# Reading the binding site of a DUF4440 domain-containing protein

What should a binder offer a tryptophan with phenylalanines for neighbors? That tryptophan is the most distinctive residue of this site on a DUF4440 domain-containing protein from an unclassified Acidovorax. Acidic side chains lie nearby, so greasy and charged surfaces must be satisfied together.

Target sequence: MPATTDLHHQIRQFFDDFVVAFATFDGFLVAQRYAEPCISLDAQGALRSFHSGQEIAGYFQSVLTTYHGEGCRSCRYRDLEVVSMGALSVLATVSWEILRSDGSVVSGWRESYNLLHSDQGWRVFASTDHAG

Starting nanobody sequence: EVQLLESGGGLVQPGGSLRLSCAASGRTSSIVLMAWFRQAPGKERELVSEIFSDGTINYADSVKGRFTISRDNSKNTLYLQMNSLKPEDTAVYYCNAQKLRGLHFNSYWGQGTLVTVSS

The predicted pose of the binder on its target:
Amino acid sequence: MPATTDLHHQIRQFFDDFVVAFATFDGFLVAQRYAEPCISLDAQGALRSFHSGQEIAGYFQSVLTTYHGEGCRSCRYRDLEVVSMGALSVLATVSWEILRSDGSVVSGWRESYNLLHSDQGWRVFASTDHAG
Amino acid sequence: EVQLLESGGGLVQPGGSLRLSCAASGRTSSIVLMAWFRQAPGKERELVSEIFSDGTINYADSVKGRFTISRDNSKNTLYLQMNSLKPEDTAVYYCNAQKLRGLHFNSYWGQGTLVTVSS
């Protein structure tokens, strides 16, 4: 890949890695996709902040455990859109689907992520559920 | 999407008992916790008790030993057994549920049921 690299390819890799982390059902692995601090806006307009990796990991462990109990085993994304926001950040948008082992969809939604780039790679510092 | 309806409030004398119910209806899958909150006149809403889907239960210190939370998943109903009631327990009691959507938990509230403890 050229040194300037295809930004879209880098962000696709970020989401591919997120899918892999989700499938482990390990909140610490999912939390590694996130920066500290980070914020989220959910589908009901509630703003939530996280100030540590432990807090993020605990939160996402609860999410993963709930989905696993409902029979979910994986997720996938589609329709990745990337908007560059300077040299160190992007706005990335995907449509998610949460899947059971038979491939049926449990949940689907569209979400945007403010990603920052550092020596650690791309990480989420804000997310917004489109509530659509 | 999720509707919560409380019942069981009323007037009771100090030392008495009441049992509150909260019926959940609508799209109730993925509820990760249900809780009781209360709000006394002139005070902020406070957590009374909560029960997580894994069975973990928490109580506010002021109600430990007197109140018991339970959940009947087959009926999607949350209960609060309130014993040894005190005037300080007088409040509107609200049912709360947190449901998973996407990667976030959304909060739902009932309209509340009034509990009055007085002689």

The tryptophan is the target's W109, and numbering runs sequentially along each chain. At the start, the binder's CDR3 does most of the work: L103 touches the target's F18, F60 and W109, while R101 forms a salt bridge with its D129. Every structure and every change in binding described here is computed from models; none has been tested by experiment.

## The edge beside Q44

The binder's N106 rests against the target's Q44, and the backbone of S107 hydrogen-bonds to the same residue. What happens if N106→D and S107→V arrive together? The pair is computed to be unfavorable, so the starting design remains the best design so far. Neither new side chain has a reliable modeled position. Added negative charge near the target's D42 may contribute, but the two effects cannot be separated.

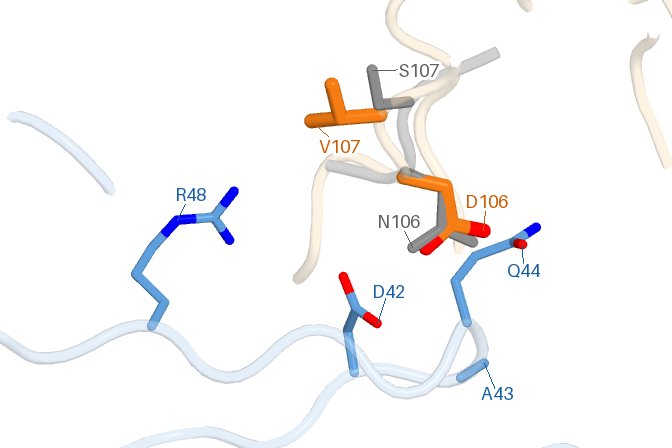
Close-up of N106→D and S107→V, with old side chains gray, new ones orange and the target's D42, A43, Q44 and R48 blue. The close-ups each come from a single predicted structure, whose polar contacts are dashed; the text follows the consensus of the predictions, so the two can differ.

## The helical face: V63, T66 and Y67

The binder's L100 sits against the target's V63, T66 and Y67. Can a charged residue take its place, as in L100→R? Predicted affinity falls sharply, and L100 stays. The model gives R100 no dependable position; a likely reason is that a charged side chain is costly to bury where leucine was.

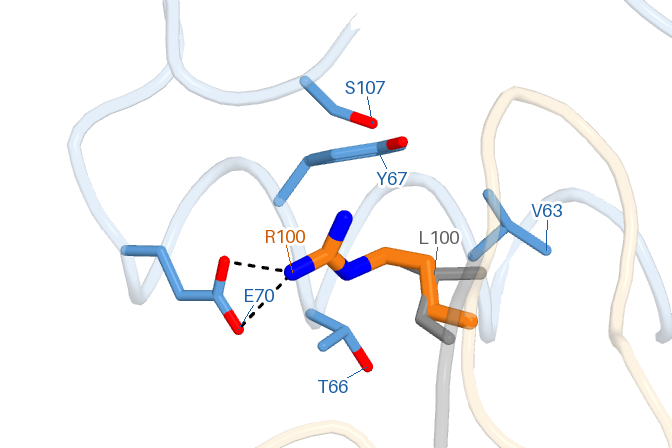
Close-up of L100→R with the target's V63, T66, Y67, E70 and S107.

Would an aromatic do better there? This trial joins L100→Y to F105→I. The old F105 touches the target's Y59, S62 and V63, and its backbone hydrogen-bonds to R48 and Y59. The combination is computed to be strongly unfavorable, and neither mutation is kept. Both new placements are uncertain. Tyrosine's extra size may suit the leucine site poorly, though F105→I could share the blame.

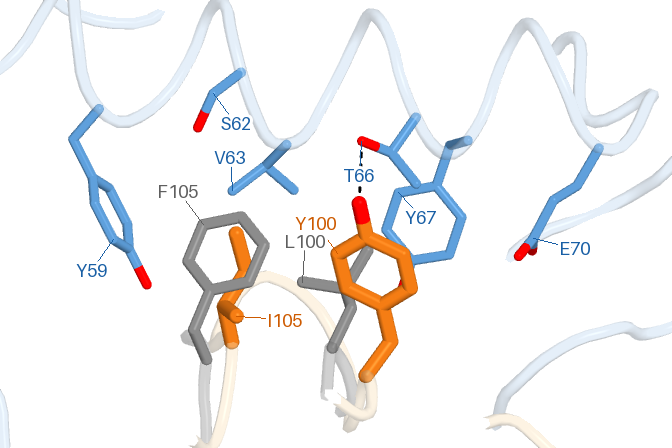
Close-up of L100→Y and F105→I with the target's Y59, S62, V63, T66, Y67 and E70.

## Two ends of the loop: D129 and Q44

R101 touches the target's A43 and pairs with D129; S107 still offers its backbone to Q44. How much changes with R101→K and S107→G? Predicted affinity is about level, and the best design so far is retained. K101 only grazes A43, Y67 and D129, G107 only grazes Q44, and hydrogen bonds from H104 to Y59 and from the F105 backbone to R48 disappear. Lysine's retained positive charge may soften the loss.

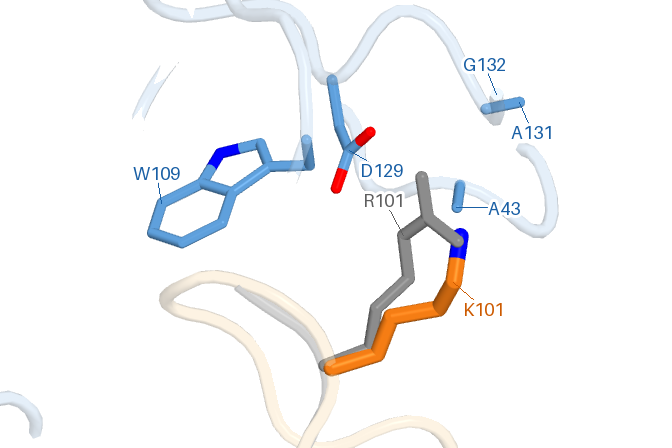
Close-up of R101→K with the target's A43, W109, D129, A131 and G132.

What if the residue against Q44 becomes greasy, through N106→L alone? Predicted affinity rises, and L106 is carried forward. It now touches the target's D42 as well as Q44. Elsewhere, the binder's V32 meets E70 and S53 hydrogen-bonds to it. Leucine probably costs less to bury than the more polar asparagine.

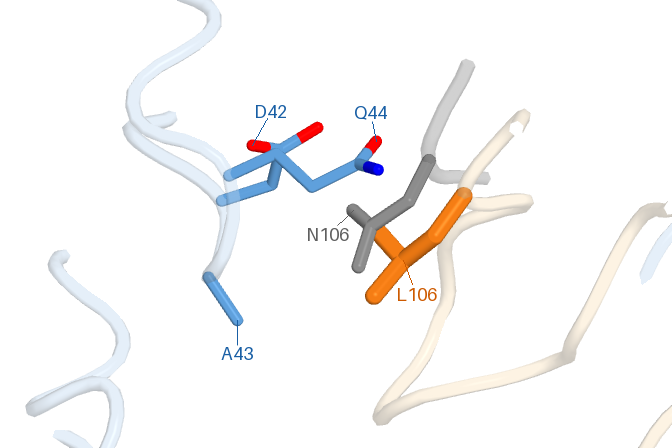
Close-up of N106→L with the target's D42, A43 and Q44.

## The aromatic pocket around W109

In this new best design so far, L103 lies against the target's F18, F22 and F60, while L100 keeps its place by V63, T66 and Y67. Can both leucines go, with L100→W and L103→S? Predicted affinity drops heavily, and both are retained. Neither replacement is placed with confidence. Small, polar serine is probably a poor match for phenylalanines, but the trial cannot divide the loss between the two sites.

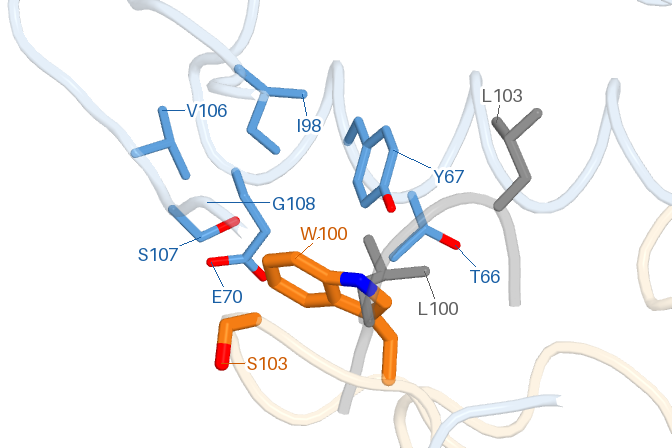
Close-up of L100→W and L103→S with the target's T66, Y67, E70, I98, V106, S107 and G108.

What about a ring at that position, L103→F, together with S30→L in CDR1, where S30 has no steady target contact? The pair is computed to be highly favorable, and both mutations are carried forward. F103 keeps all three phenylalanine contacts and adds W96 and W109; L30 meets Y67 and E70. V32 and S53 lose their contacts with E70, and H104 its hydrogen bond to Y59. An aromatic side chain plausibly suits this aromatic pocket, but the gain belongs to the pair.

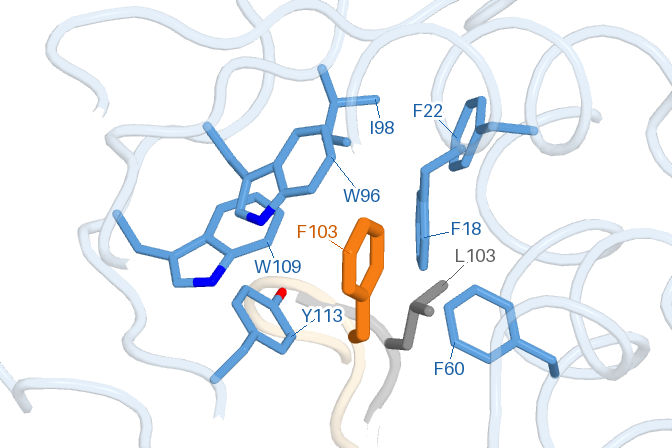
Close-up of L103→F with the target's F18, F22, F60, W96, I98, W109 and Y113.

## D129 and its surroundings

Must D129 be met by a charge? Here R101→N removes the salt-bridge partner, while G102→T alters a glycine whose backbone hydrogen-bonds to the target's Y67. The result is about even, and neither mutation is adopted. N101 merely brushes Y67 and the target's S107. T102 keeps the backbone bond, touches W109 and D129, and hydrogen-bonds to D129. L30 also reaches T66, F103 reaches I98, and H104 bonds to D129. These gains may offset the missing salt bridge.

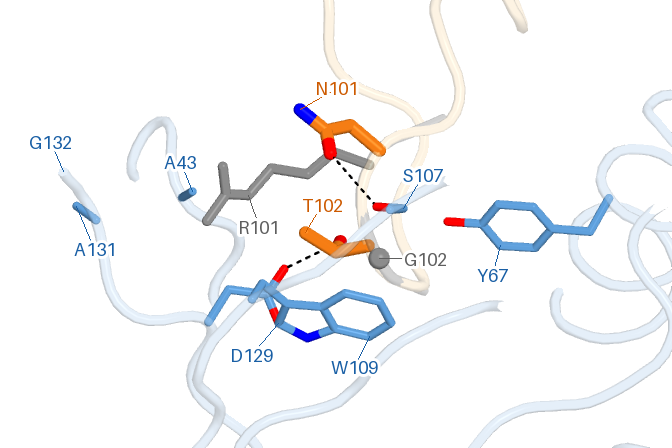
Close-up of R101→N and G102→T with the target's A43, Y67, S107, W109, D129, A131 and G132.

L106 touches D42 and Q44. Does a larger side chain that can also hydrogen-bond, L106→Y, improve on it? Predicted affinity barely moves, and L106 stays. Y106 touches D42, A43 and Q44 and hydrogen-bonds to A43's backbone and to D129. The G102 backbone gains S107 of the target, the F103 backbone gains Y59, and H104 gains D129. Yet R101 loses A43 and its salt bridge, and F105 its backbone bond to Y59. The likeliest reading is a trade.

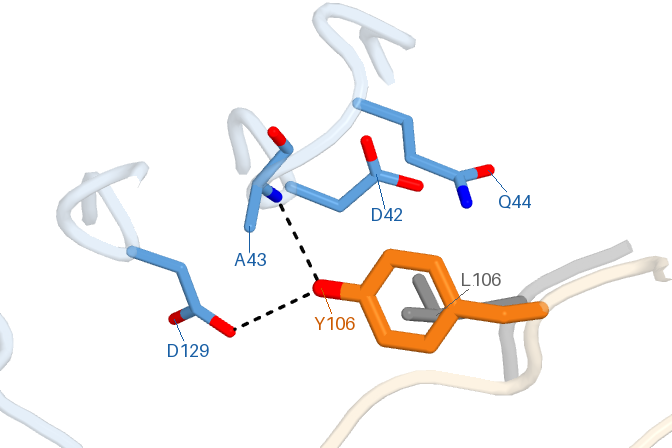
Close-up of L106→Y with the target's D42, A43, Q44 and D129.

Now R101→L and F103→V come together, touching both the D129 salt bridge and the ring among F18, F22, F60, W96 and W109. Can smaller greasy residues cope? The pair is computed to be unfavorable and is dropped. L101 only skims Y67, S107 and D129 of the target. V103 touches F60, V63 and W109, and its backbone bonds to Y59; H104 gains D129, while the F105 backbone loses Y59. Lost charge and lost aromatic bulk are both plausible causes, and they remain tangled.

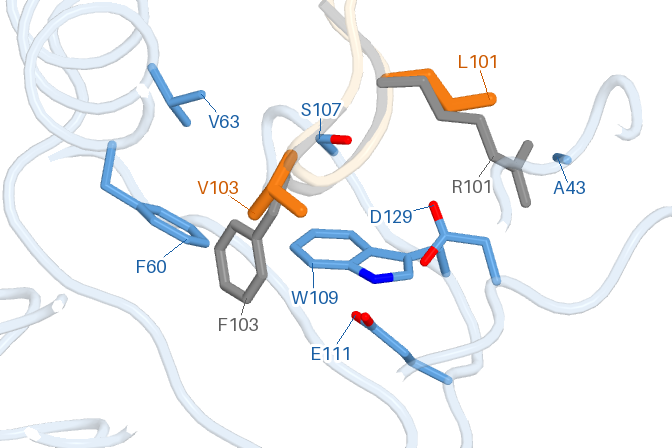
Close-up of R101→L and F103→V with the target's A43, F60, V63, S107, W109, E111 and D129.

## From the pocket to the helical face

What if the ring moves instead, with L30→F where L30 meets Y67 and E70, and F103→L in the pocket? Predicted affinity falls, and the best design so far stands. F30 keeps both contacts and adds the target's V106. L103 touches F18, F60 and W109 and gains a backbone bond to Y59, but misses F22 and W96. The smaller pocket side chain may be the cost, though the trial cannot prove it.

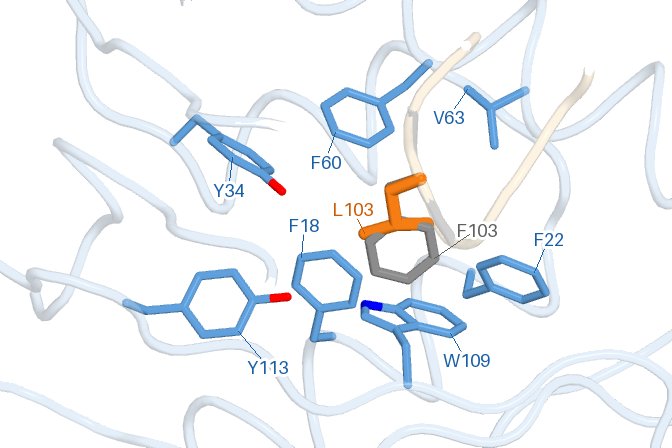
Close-up of F103→L with the target's F18, F22, Y34, F60, V63, W109 and Y113.

Can phenylalanine replace L100 beside V63, T66 and Y67? L100→F is paired with S107→A, at the residue whose backbone bonds to Q44. The outcome is strongly unfavorable by computation, and neither is kept. A107 preserves its backbone bond, but F100 loses Y67. The F103 backbone gains Y59, while F105 loses its backbone bond to Y59 and its contacts with Y59 and S62. Phenylalanine may simply be too bulky here.

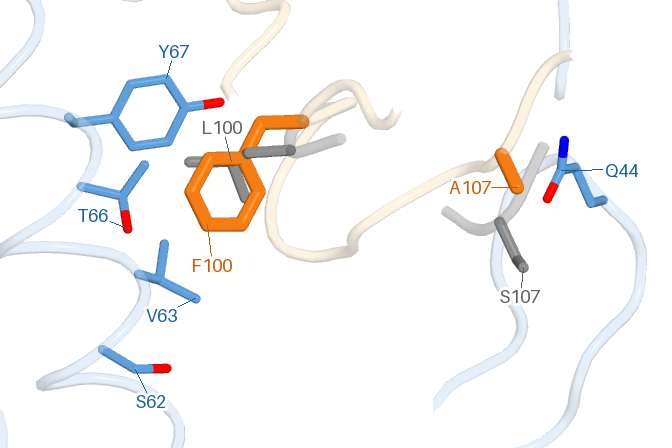
Close-up of L100→F and S107→A with the target's Q44, S62, V63, T66 and Y67.

How much does L30 contribute by itself? L30→G removes the side chain against Y67 and E70. Predicted affinity falls, so L30 remains. G30 has no steady contact, although F105 now reaches T66. With only one mutation, the inference is cleaner: the leucine side chain appears to earn its place.

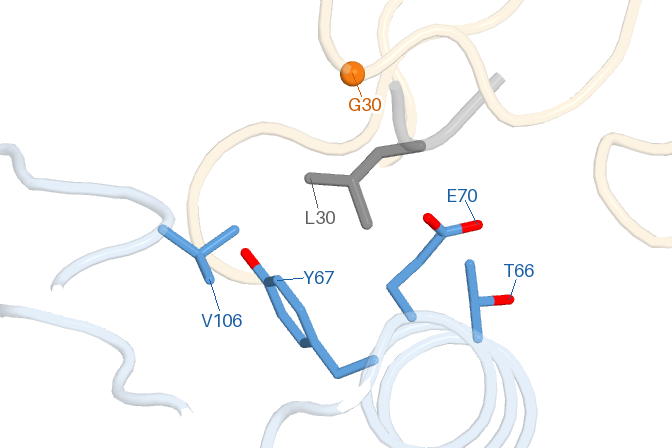
Close-up of L30→G with the target's T66, Y67, E70 and V106.

S53, in CDR2, has no steady contact, while F105 touches Y59, S62 and V63 and bonds to Y59 through its backbone. What do S53→Y and F105→L do together? Predicted affinity rises markedly, and both are carried forward. Y53 touches T66, G69 and E70 and hydrogen-bonds to G69's backbone and to E70. L105 keeps the backbone bond but touches only Y59. V32 and F52 gain S62, and R101 now also rests against D129. The added tyrosine contacts are a likely source of the gain, though not an isolated one.

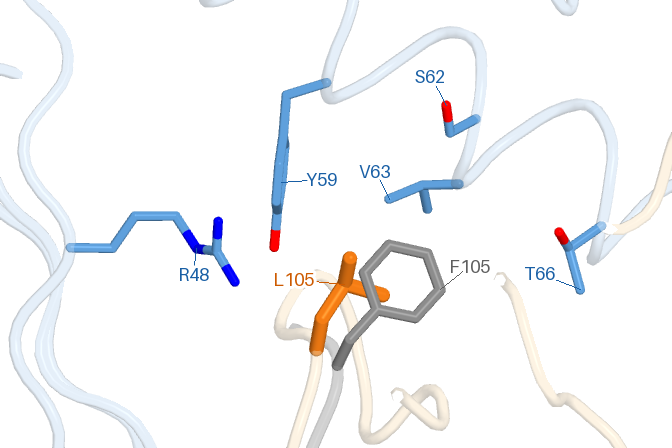
Close-up of F105→L with the target's R48, Y59, S62, V63 and T66.

Is L100→V, a modest trim, tolerated against V63, T66 and Y67? Predicted affinity plunges, and L100 stays. Surprisingly, V100 keeps all three contacts. L30 gains T66 and L105 gains V63, but V32 and F52 lose S62 and Y53 loses T66. Valine's smaller size may matter, yet the contacts do not fully explain so large a drop.

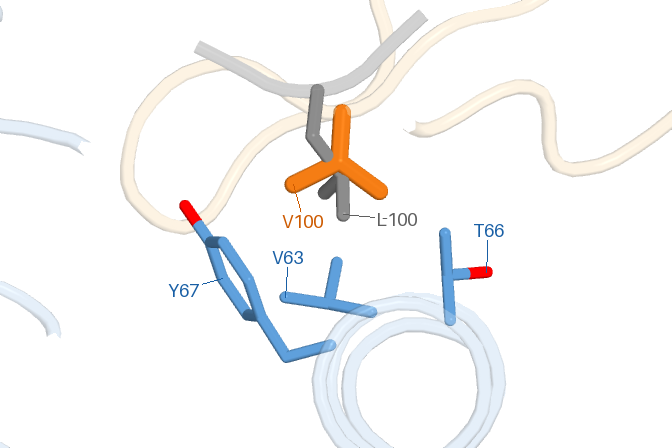
Close-up of L100→V with the target's V63, T66 and Y67.

## The acidic corner: D129, E111 and D42

D54 only grazes the target's T65; R101 touches A43 and D129 and holds its salt bridge. What follows from D54→Y with R101→M? The pair is computed to be very unfavorable and is rejected. Y54 does touch T65 and hydrogen-bonds to its backbone, and H104 gains D129. But M101 only skims D129, V32 and F52 lose S62, and Y53 loses T66. Losing the positive charge beside D129 is one plausible cause.

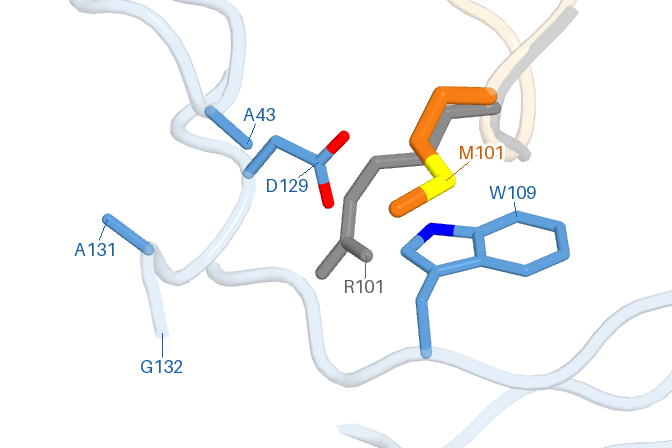
Close-up of R101→M with the target's A43, W109, D129, A131 and G132.

Could bulk replace charge, using R101→F and G102→M, where G102 still bonds to Y67 through its backbone? Predicted affinity again falls steeply, and both original residues stay. Neither new residue has a settled position. Phenylalanine cannot supply arginine's charge, but the larger residue at 102 may also contribute.

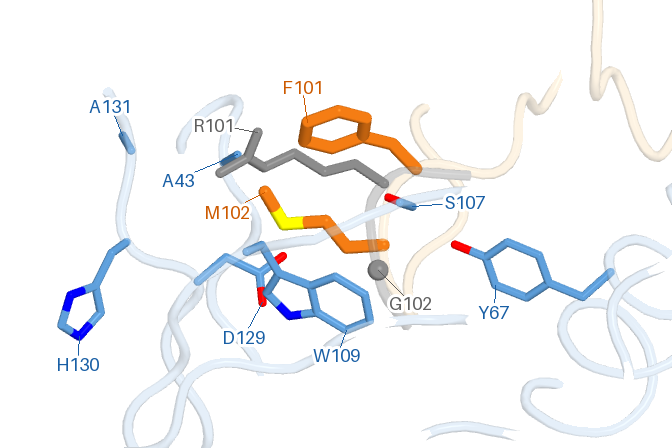
Close-up of R101→F and G102→M with the target's A43, Y67, S107, W109, D129, H130 and A131.

H104 touches D42, E111 and D129 and hydrogen-bonds to E111. Does H104→D, acid facing acid, upset this corner? Predicted affinity is essentially unchanged, and H104 is retained. D104 still touches D42 but sits near the like charges of E111 and D129. Repulsion would be expected to hurt, so the contacts do not explain the even result.

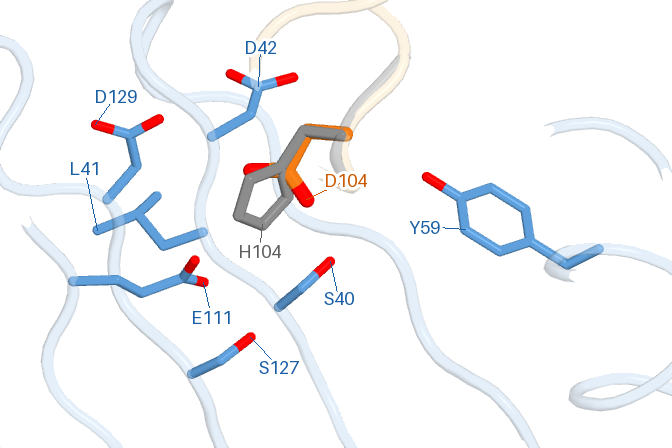
Close-up of H104→D with the target's S40, L41, D42, Y59, E111, S127 and D129.

The overall best is therefore the design carrying S30→L, S53→Y, L103→F, F105→L and N106→L, with predicted affinity far above the start.

Final nanobody sequence: EVQLLESGGGLVQPGGSLRLSCAASGRTSLIVLMAWFRQAPGKERELVSEIFYDGTINYADSVKGRFTISRDNSKNTLYLQMNSLKPEDTAVYYCNAQKLRGFHLLSYWGQGTLVTVSS

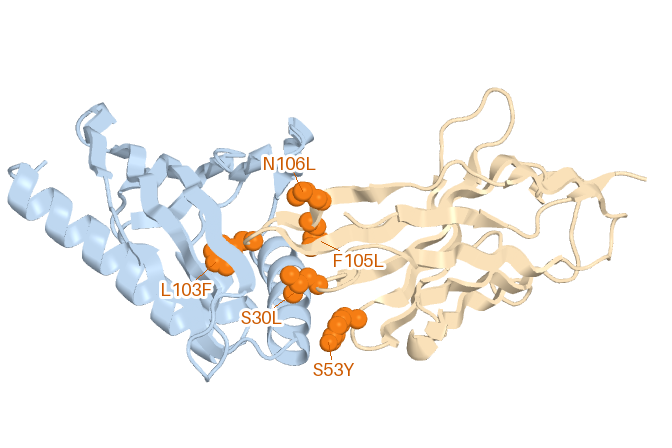
The whole final complex, with the target pale blue, the binder pale orange and side chains that differ from the start as orange spheres.

## What this target wants from a binder

The predictions favor leucine at binder position 100, against V63, T66 and Y67: arginine, tyrosine, tryptophan, phenylalanine and valine all accompany large losses, with valine tested alone. At 103 they favor phenylalanine for the aromatic pocket; leucine, valine and serine fare worse in combinations, so its exact share is uncertain.

Around that core, leucine at 30 is supported by its own removal. Tyrosine at 53 looks promising beside G69 and E70, but its gain is shared with leucine at 105. At 106, leucine is favored over asparagine, tyrosine is about equal, and aspartate is best avoided, though it was tried only in a pair.

Near D129, a positive residue at 101 is the cautious choice: lysine and asparagine come out even in pairs, while leucine, methionine and phenylalanine accompany losses. Glycine at 102 and serine at 107 are sensible to keep for their backbone bonds, though substitutions there were never isolated. Position 104 tolerates histidine or aspartate in the predictions, which is no reason to seek more acid beside E111 and D129.